The starting design was a 119-residue nanobody (VHH), modelled against a type II toxin-antitoxin system RelE/ParE family toxin from Mucilaginibacter.

Target sequence: MSFEFRTIPNFDRELKKLAKKYPSIKQDVSELAKSLIENPFQGESLSKNCFKVRMKITSKMAGKSGGSRVITCVKVLKERITLVSIYDKSDMENISDNFLDQVLADNGLIYTSL

Starting nanobody: QVQLQESGGGLVQAGGSLRLSCAASGTGSSIDEVGWYRQAPGKQREWVAGILPGDIIIYADFVKGRFTISRDNAKNTVFLQMNSLKPEDTAVYYCNRGVSFNGNGSGPWGKGTQVTVSS

Modelled complex:
Amino acid sequence: MSFEFRTIPNFDRELKKLAKKYPSIKQDVSELAKSLIENPFQGESLSKNCFKVRMKITSKMAGKSGGSRVITCVKVLKERITLVSIYDKSDMENISDNFLDQVLADNGLIYTSL
Amino acid sequence: QVQLQESGGGLVQAGGSLRLSCAASGTGSSIDEVGWYRQAPGKQREWVAGILPGDIIIYADFVKGRFTISRDNAKNTVFLQMNSLKPEDTAVYYCNRGVSFNGNGSGPWGKGTQVTVSS
Repeated sequence: MSFEFRTIPNFDRELKKLAKKYPSIKQDVSELAKSLIENPFQGESLSKNCFKVRMKITSKMAGKSGGSRVITCVKVLKERITLVSIYDKSDMENISDNFLDQVLADNGLIYTSL
Repeated sequence: QVQLQESGGGLVQAGGSLRLSCAASGTGSSIDEVGWYRQAPGKQREWVAGILPGDIIIYADFVKGRFTISRDNAKNTVFLQMNSLKPEDTAVYYCNRGVSFNGNGSGPWGKGTQVTVSS
């Protein structure tokens, strides 16, 4: 079984903002995406088939707090991994449930079951 | 209906280079998500490289830095620059919408472009 990768406009906007700050971040996300192919369910499970995945920001200085968090939505029956959100841990500890729900709804990613 | 047309294949000696093109046309054309695939005779089609929105780029392990995928939105075209070619790279190369790691793509397949690498 193979998965397709997608991004959504929210992720794209957030990535663009981070790319201005961290030159490595597109390459870092590309490496994470490769890892997600091999393990689609990695990271901390959230509600609604979403996962919070830790990702280092290579261009962030050593010794600075954390890297980034990438929120994925994995739709097993559709064989799809969607990158939903990305944020710098120093800017935000956790994505709010209300924000996540809105982003999922706006992109047709809400499930009532698997 | 989106149509993707592959071009740029040919015969090249080992160690050589080729640049493949994937040009999109038709109503609702989009190169936001495009994968390159290849199929050698008697083998299953396999994924080579992919590009997603935000220029997220992923390569198959066998590429090992030899190929570079890129996108030119003004030309509505995705490219695959292939360097240091080996006889094992001989195949018909296809582009398709979506990035699917077992080679299945998400749109109709074109005719492909033949790449032949002689030893």

All structures and binding outcomes here were computed predictions, not measurements. Residues are numbered sequentially along each chain, without an antibody numbering scheme.

The nanobody sat across the target's N-terminal strand and neighbouring helices. In CDR3, Val99 formed a backbone hydrogen bond with target Phe5, Phe101 lay against target Phe5 and Ile37, and Asn102 hydrogen-bonded to target Ser2. In CDR2, Leu52 met target Phe5, Ile56 covered target Leu15 and Val29, Ile58 rested on target Ala33, and the Ile57 backbone bonded to target Ser30. Glu33 of CDR1 touched target Arg6, and framework Asp61 formed a salt bridge with target Lys34.

## Step 1: D55H/F101W

In silico, the D55H/F101W variant's affinity declined relative to the starting design, which remained the current lead. Binder Asp55 had only grazed target Lys26, whereas Phe101 had occupied the hydrophobic patch at target Phe5 and Ile37. Tryptophan may have been too bulky there, but the variant had no reliable pose, and neither mutation was tested alone.

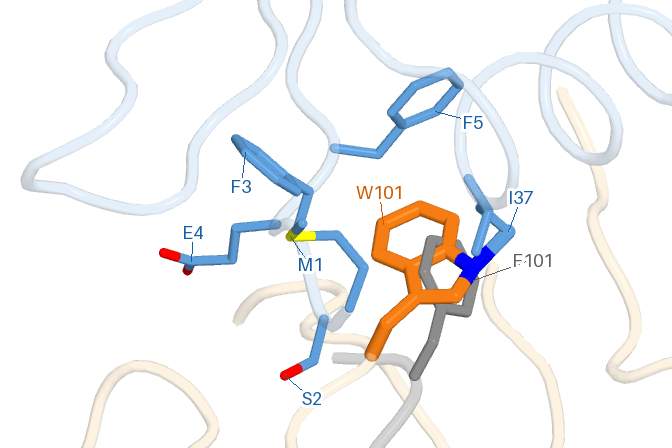
F101W beside target Met1 through Phe5 and Ile37, with the old side chain gray, the new one orange and target residues blue. Dashes in these pictures mark polar contacts in a single prediction; a bond that most other predictions lack is treated as absent in the text.

## Step 2: L52I/Y59F

The L52I/Y59F variant was predicted to form a looser complex than the current lead and was dropped. Binder Leu52 had leaned on target Phe5, and Tyr59 had brushed target Lys34. The mutations moved a branch closer to the backbone and removed a hydroxyl. Without a dependable model of the complex, the cause of the loss stayed unclear.

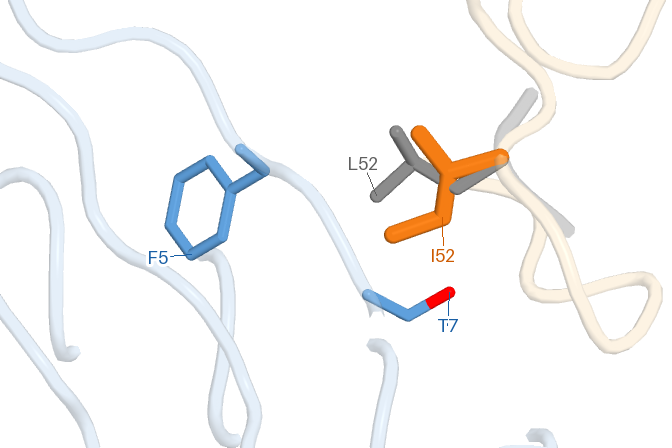
L52I with target Phe5 and Thr7.

## Step 3: I58Y/F101W

According to the prediction, I58Y/F101W made the binder worse at holding the target, so the lead stood. Both mutations enlarged side chains already in contact, Ile58 with target Ala33 and Phe101 with target Phe5 and Ile37. Crowding was a plausible cause, as both Trp101 variants had fared poorly, but this one could not be placed reliably either.

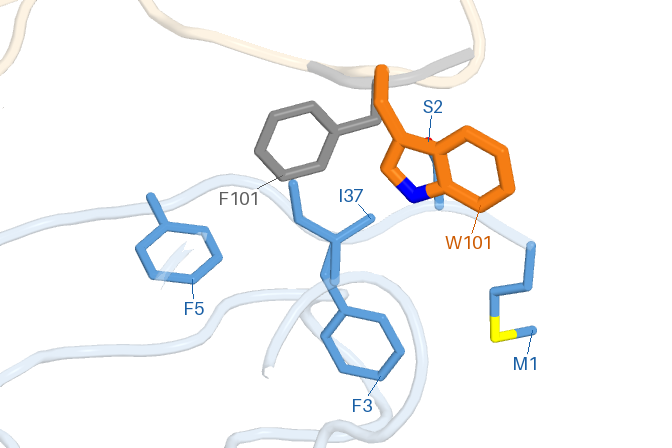
F101W, laid onto the earlier design's pose, with target Met1, Ser2, Phe3, Phe5 and Ile37.

## Step 4: G54Q

In the G54Q variant, predicted binding was far stronger than in the current lead. Binder Gly54, lacking a side chain, had scarcely reached target Asp12, Leu15 and Lys26. Glutamine lay along the target helix at Asp12, Leu15 and Lys16, while binder Pro53 gained contact with target Asp12 and binder Ile56 with target Lys26.

Glutamine probably filled vacant space, its methylenes suiting the leucine and its neutral amide tolerating the charged neighbours. This single mutation was carried forward.

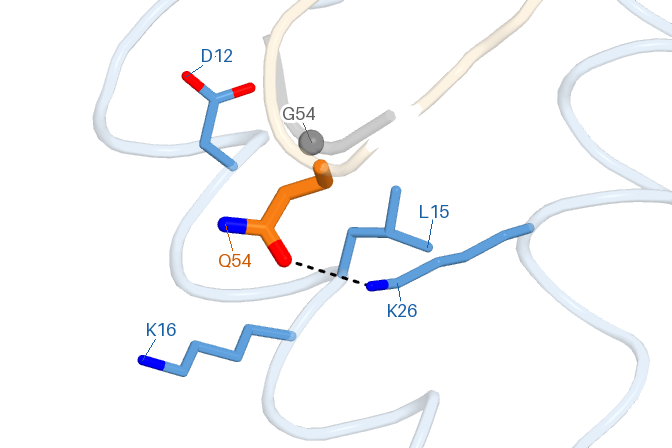
G54Q with target Asp12, Leu15, Lys16 and Lys26.

## Step 5: F101I/S106R

The computed affinity of the F101I/S106R variant improved over the current lead. At binder position 101, isoleucine gave up a backbone hydrogen bond to target Phe3 but kept target Phe5 and Ile37 and added Ala33. Binder Ser106 had hardly met target Glu4. Arginine formed a salt bridge with it and hydrogen-bonded to the backbone of target Lys78 and Glu79, despite the nearby positive charge of target Arg80.

Binder Ile58 also shifted from target Ala33 to Ser30, and the binder's Tyr59 backbone bonded to target Lys34. Either a better aliphatic fit or arginine's reach could have explained the gain. Both mutations joined the lead.

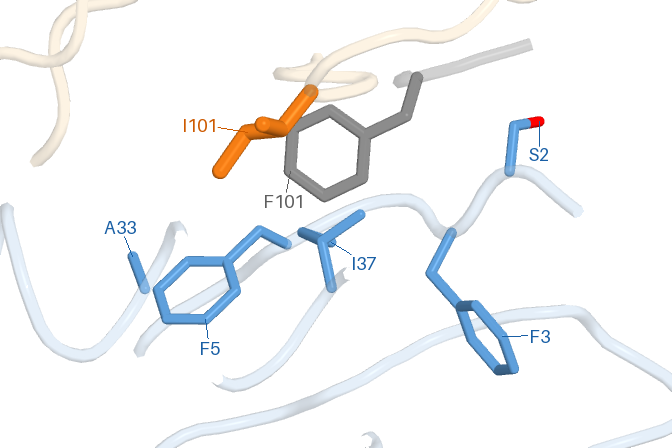
F101I with target Ser2, Phe3, Phe5, Ala33 and Ile37.

## Step 6: E33M/S100E

The modelled E33M/S100E complex was about as tight as that of the current lead, which was retained. Binder Met33 still lay against target Arg6 but lost glutamate's salt bridge. Binder Glu100 added a hydrogen bond to target Ser2, where serine had contributed little. These effects may have cancelled, or both may have been small.

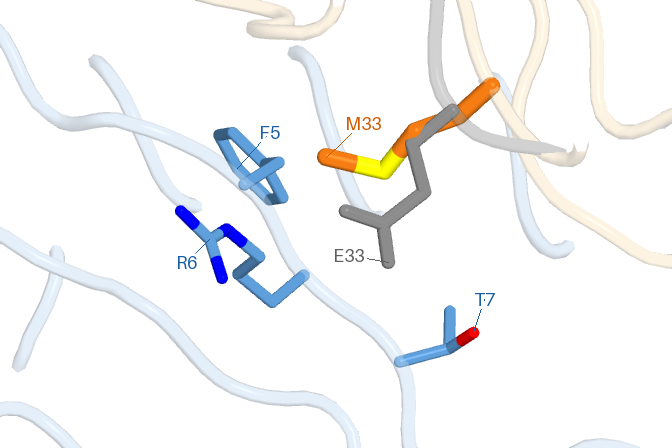
E33M with target Phe5, Arg6 and Thr7.

## Step 7: S100T

S100T left the binder no better or worse at holding the target in the prediction, and was not kept. Serine had skimmed target Phe3 and Glu4, and threonine made similarly faint contact with these and Ser2. The extra methyl apparently found nothing to fill.

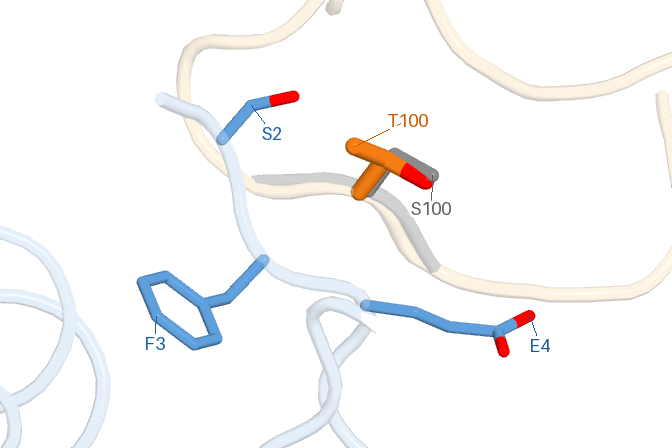
S100T with target Ser2, Phe3 and Glu4.

## Step 8: G103A

With G103A, computed binding was about as strong as in the current lead, which stayed in place. Both glycine and alanine sat at the fringe of the interface, just reaching target Ser2. Contacts shifted elsewhere, with binder Ile58 meeting target Phe5 as binder Ile101 left it, but without net benefit.

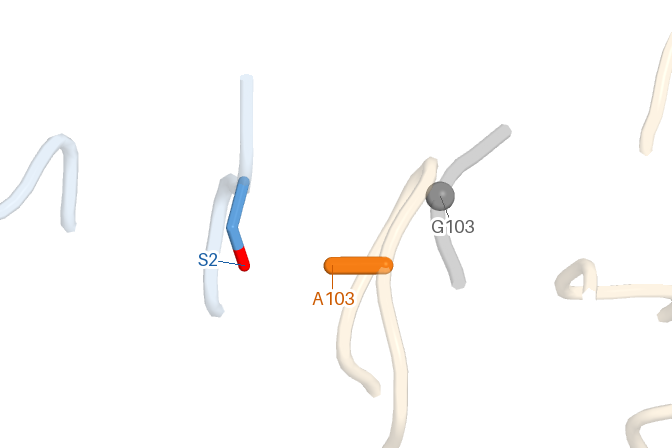
G103A with target Ser2.

## Step 9: Q54G/I101F

In silico, the Q54G/I101F variant's affinity fell far below that of the current lead, and it was discarded. Binder Gly54 lost glutamine's close fit against target Asp12, Leu15 and Lys16, along with a backbone hydrogen bond to target Lys26. Binder Phe101 recovered its backbone bond to target Phe3 but left Ala33.

Given step 4, losing glutamine probably mattered, although the two reversions were not separated here. Arg106 was still present and could not sustain the gains by itself.

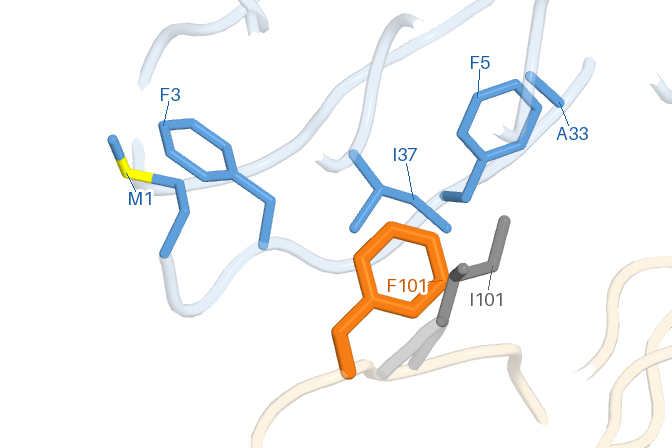
I101F with target Met1, Phe3, Phe5, Ala33 and Ile37.

## Step 10: I58V

The I58V variant was predicted to bind about as tightly as the current lead and was not adopted. Binder Ile58 had touched target Ser30 and Lys34, and the shorter valine kept only Ser30. Binder Arg106 meanwhile gained a salt bridge with target Glu79. Position 58 thus seemed to tolerate modest trimming.

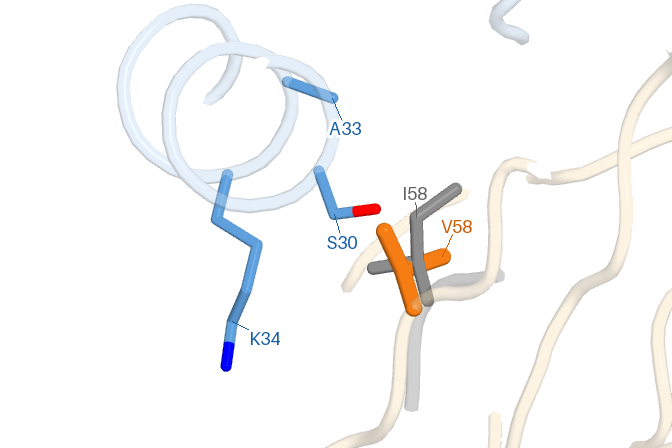
I58V with target Ser30, Ala33 and Lys34.

## Step 11: I57F/G98N

According to the prediction, I57F/G98N made little difference to the binder's hold, and the lead was unchanged. Binder residue 57 bonded to target Ser30 through its backbone, which probably explained why a ring was tolerated. Asn98 settled against target Glu4, which glycine had only grazed, but binder Arg106 lost its packing there and its bond to the target Glu79 backbone.

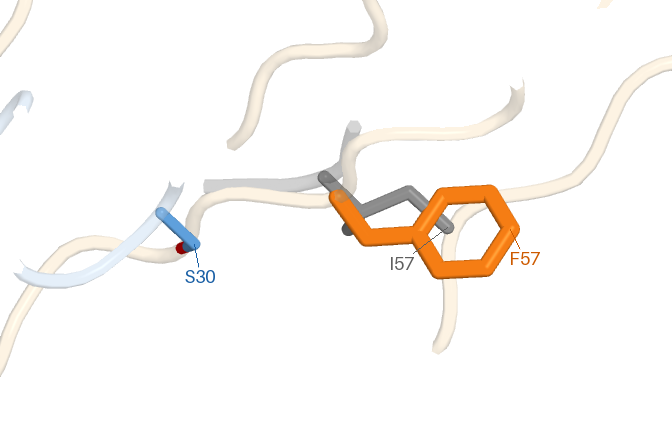
I57F with target Ser30.

## Step 12: V99A

In the V99A variant, the modelled association was weaker than in the current lead, so valine stayed. Binder Val99 had paired backbone to backbone with target Phe5, whereas alanine made no stable contact. Binder Gln54 also lost its contact with target Lys16 and its bond to Lys26. Alanine has the same backbone groups, so the larger, strand-favouring valine may have helped hold them in position.

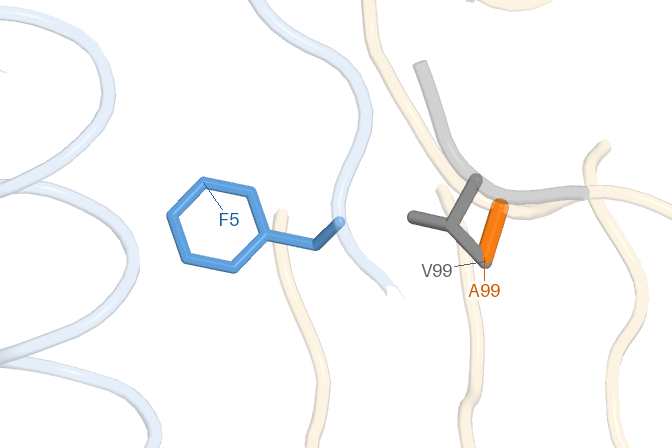
V99A with target Phe5.

## Step 13: Y59V/V99F

Computed affinity dropped sharply for Y59V/V99F relative to the current lead, and neither mutation was kept. Binder Phe99 preserved the backbone bond to target Phe5 and added packing against it, but Val59 lost the bond to target Lys34. Binder Arg106 lost its bonds to target Lys78 and Glu79 and came near the like-charged target Arg6. The larger ring may have displaced CDR3, although the change in CDR2 could equally have been responsible.

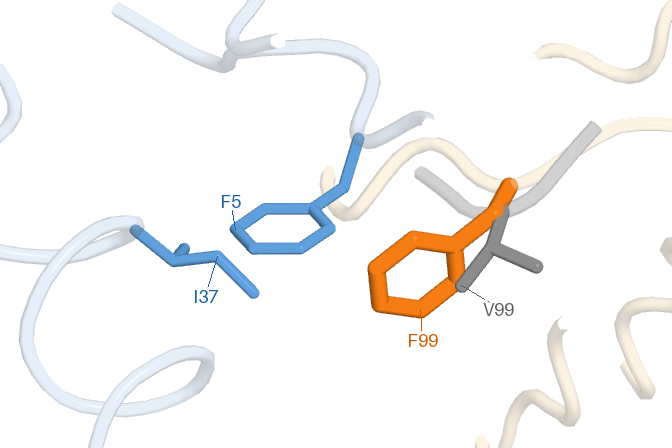
V99F with target Phe5 and Ile37.

## Step 14: P53R/Y59I

The P53R/Y59I complex was predicted to be about as tight as that of the current lead, which was retained. Binder Arg53 kept proline's contact with target Asp12, added a salt bridge to it and reached target Thr7. Ile59 preserved the backbone bond to target Lys34, so that bond did not require a ring. The new charge pair may have been offset by desolvation, or by binder Gln54 losing touch with target Lys16.

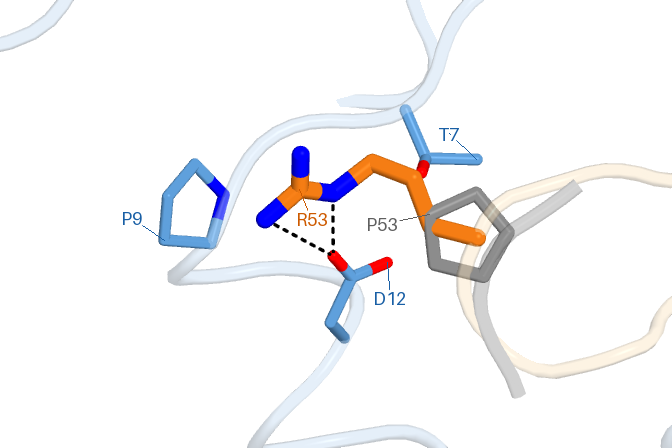
P53R with target Thr7, Pro9 and Asp12.

## Step 15: Y59F/I101V

As modelled, Y59F/I101V made the binder neither better nor worse at holding the target, and the lead stood. Binder Phe59 lost the bond to target Lys34. Val101 gave up target Ala33 but still covered Phe5 and Ile37 and formed a backbone bond with target Phe3. A smaller branched side chain appeared adequate for this patch.

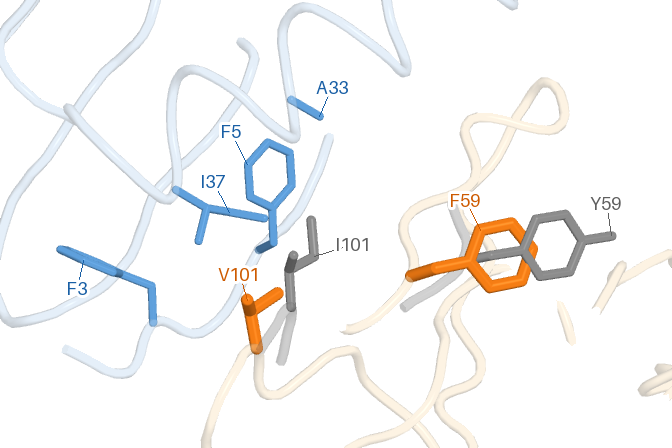
I101V and Y59F with target Phe3, Phe5, Ala33 and Ile37.

## Step 16: E33R/I57E

In the E33R/I57E variant, predicted binding was stronger than in the current lead, and both mutations were carried forward. Binder Arg33 remained against target Arg6, although this replaced a salt bridge with neighbouring like charges. Glu57 simply kept the backbone bond to target Ser30.

These local contacts did not explain the gain, which may have come from adjustments elsewhere. Binder Ile101 reached target Lys34, while binder Arg106 switched its salt bridge from target Glu4 to Glu79, bonded to the target Ser2 backbone and no longer sat near target Arg80. Neither mutation could be credited individually.

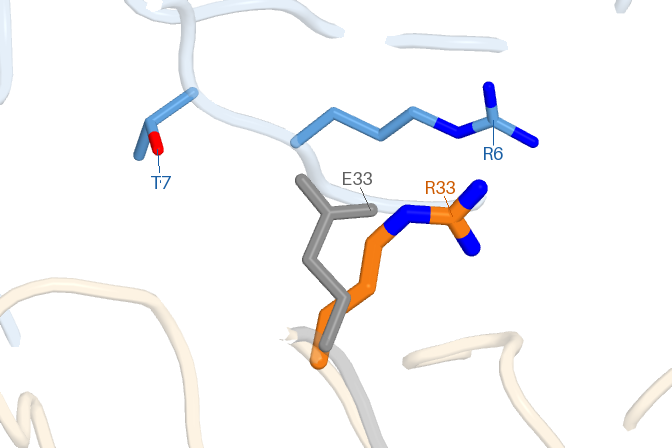
E33R with target Arg6 and Thr7.

## Step 17: Q54G/I101M

In silico, the Q54G/I101M variant's affinity declined steeply relative to the current lead, and it was rejected. The mutations removed the glutamine lying on target Asp12, Leu15 and Lys16, and put flexible methionine where isoleucine had met target Phe5, Ala33, Lys34 and Ile37. No trustworthy pose emerged. The loss was consistent with a need for binder Gln54, though methionine may have contributed.

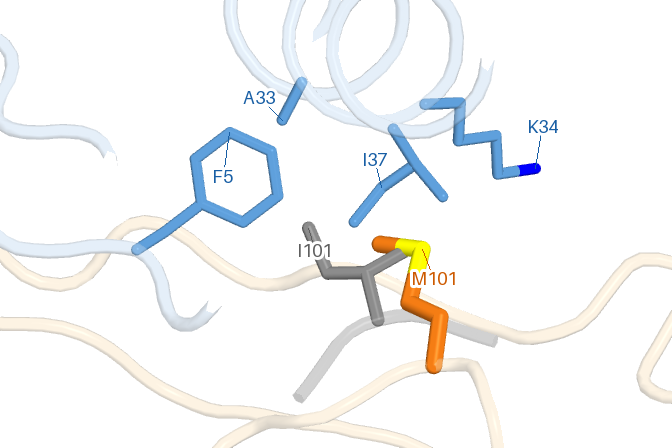
I101M with target Phe5, Ala33, Lys34 and Ile37.

## The final design and what the target favoured

The best design came from step 16 and carried E33R/G54Q/I57E/F101I/S106R. It was predicted to bind far better than the starting nanobody, with a confidently modelled interface.

Final nanobody: QVQLQESGGGLVQAGGSLRLSCAASGTGSSIDRVGWYRQAPGKQREWVAGILPQDIEIYADFVKGRFTISRDNAKNTVFLQMNSLKPEDTAVYYCNRGVSINGNGRGPWGKGTQVTVSS

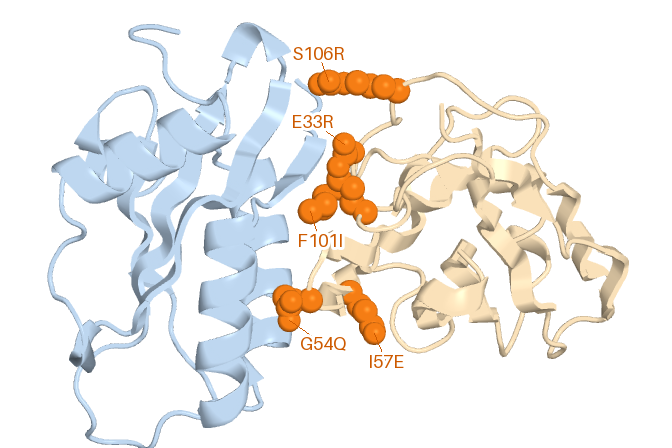
The whole final complex, with the target pale blue, the binder pale orange and side chains that differ from the start as orange spheres.

The predictions favoured a binder that gripped both the target's helices and its N-terminal strand. The clearest preference was for glutamine at binder position 54, against target Asp12, Leu15 and Lys16. Valine suited binder position 99, pairing with the target Phe5 backbone. A branched aliphatic residue, isoleucine or apparently valine, suited binder position 101 over target Phe5 and Ile37. Binder Arg106 reached target Glu4 and Glu79, though its benefit, like that of binder Arg33 and Glu57, was seen only in a paired change.

Support came from the binder's hydrophobic Ile56 on target Leu15 and Val29 and its acidic Asp61 at target Lys34, neither of which was varied. Binder position 57 worked through its backbone and accepted very different side chains, while small changes at 58, 100 and 103 made little difference.

The predictions argued against glycine at binder position 54 and alanine at 99 and, less certainly, against tryptophan at 101 and phenylalanine at 99 combined with valine at 59. An added salt bridge or a larger ring did not by itself promise tighter predicted binding.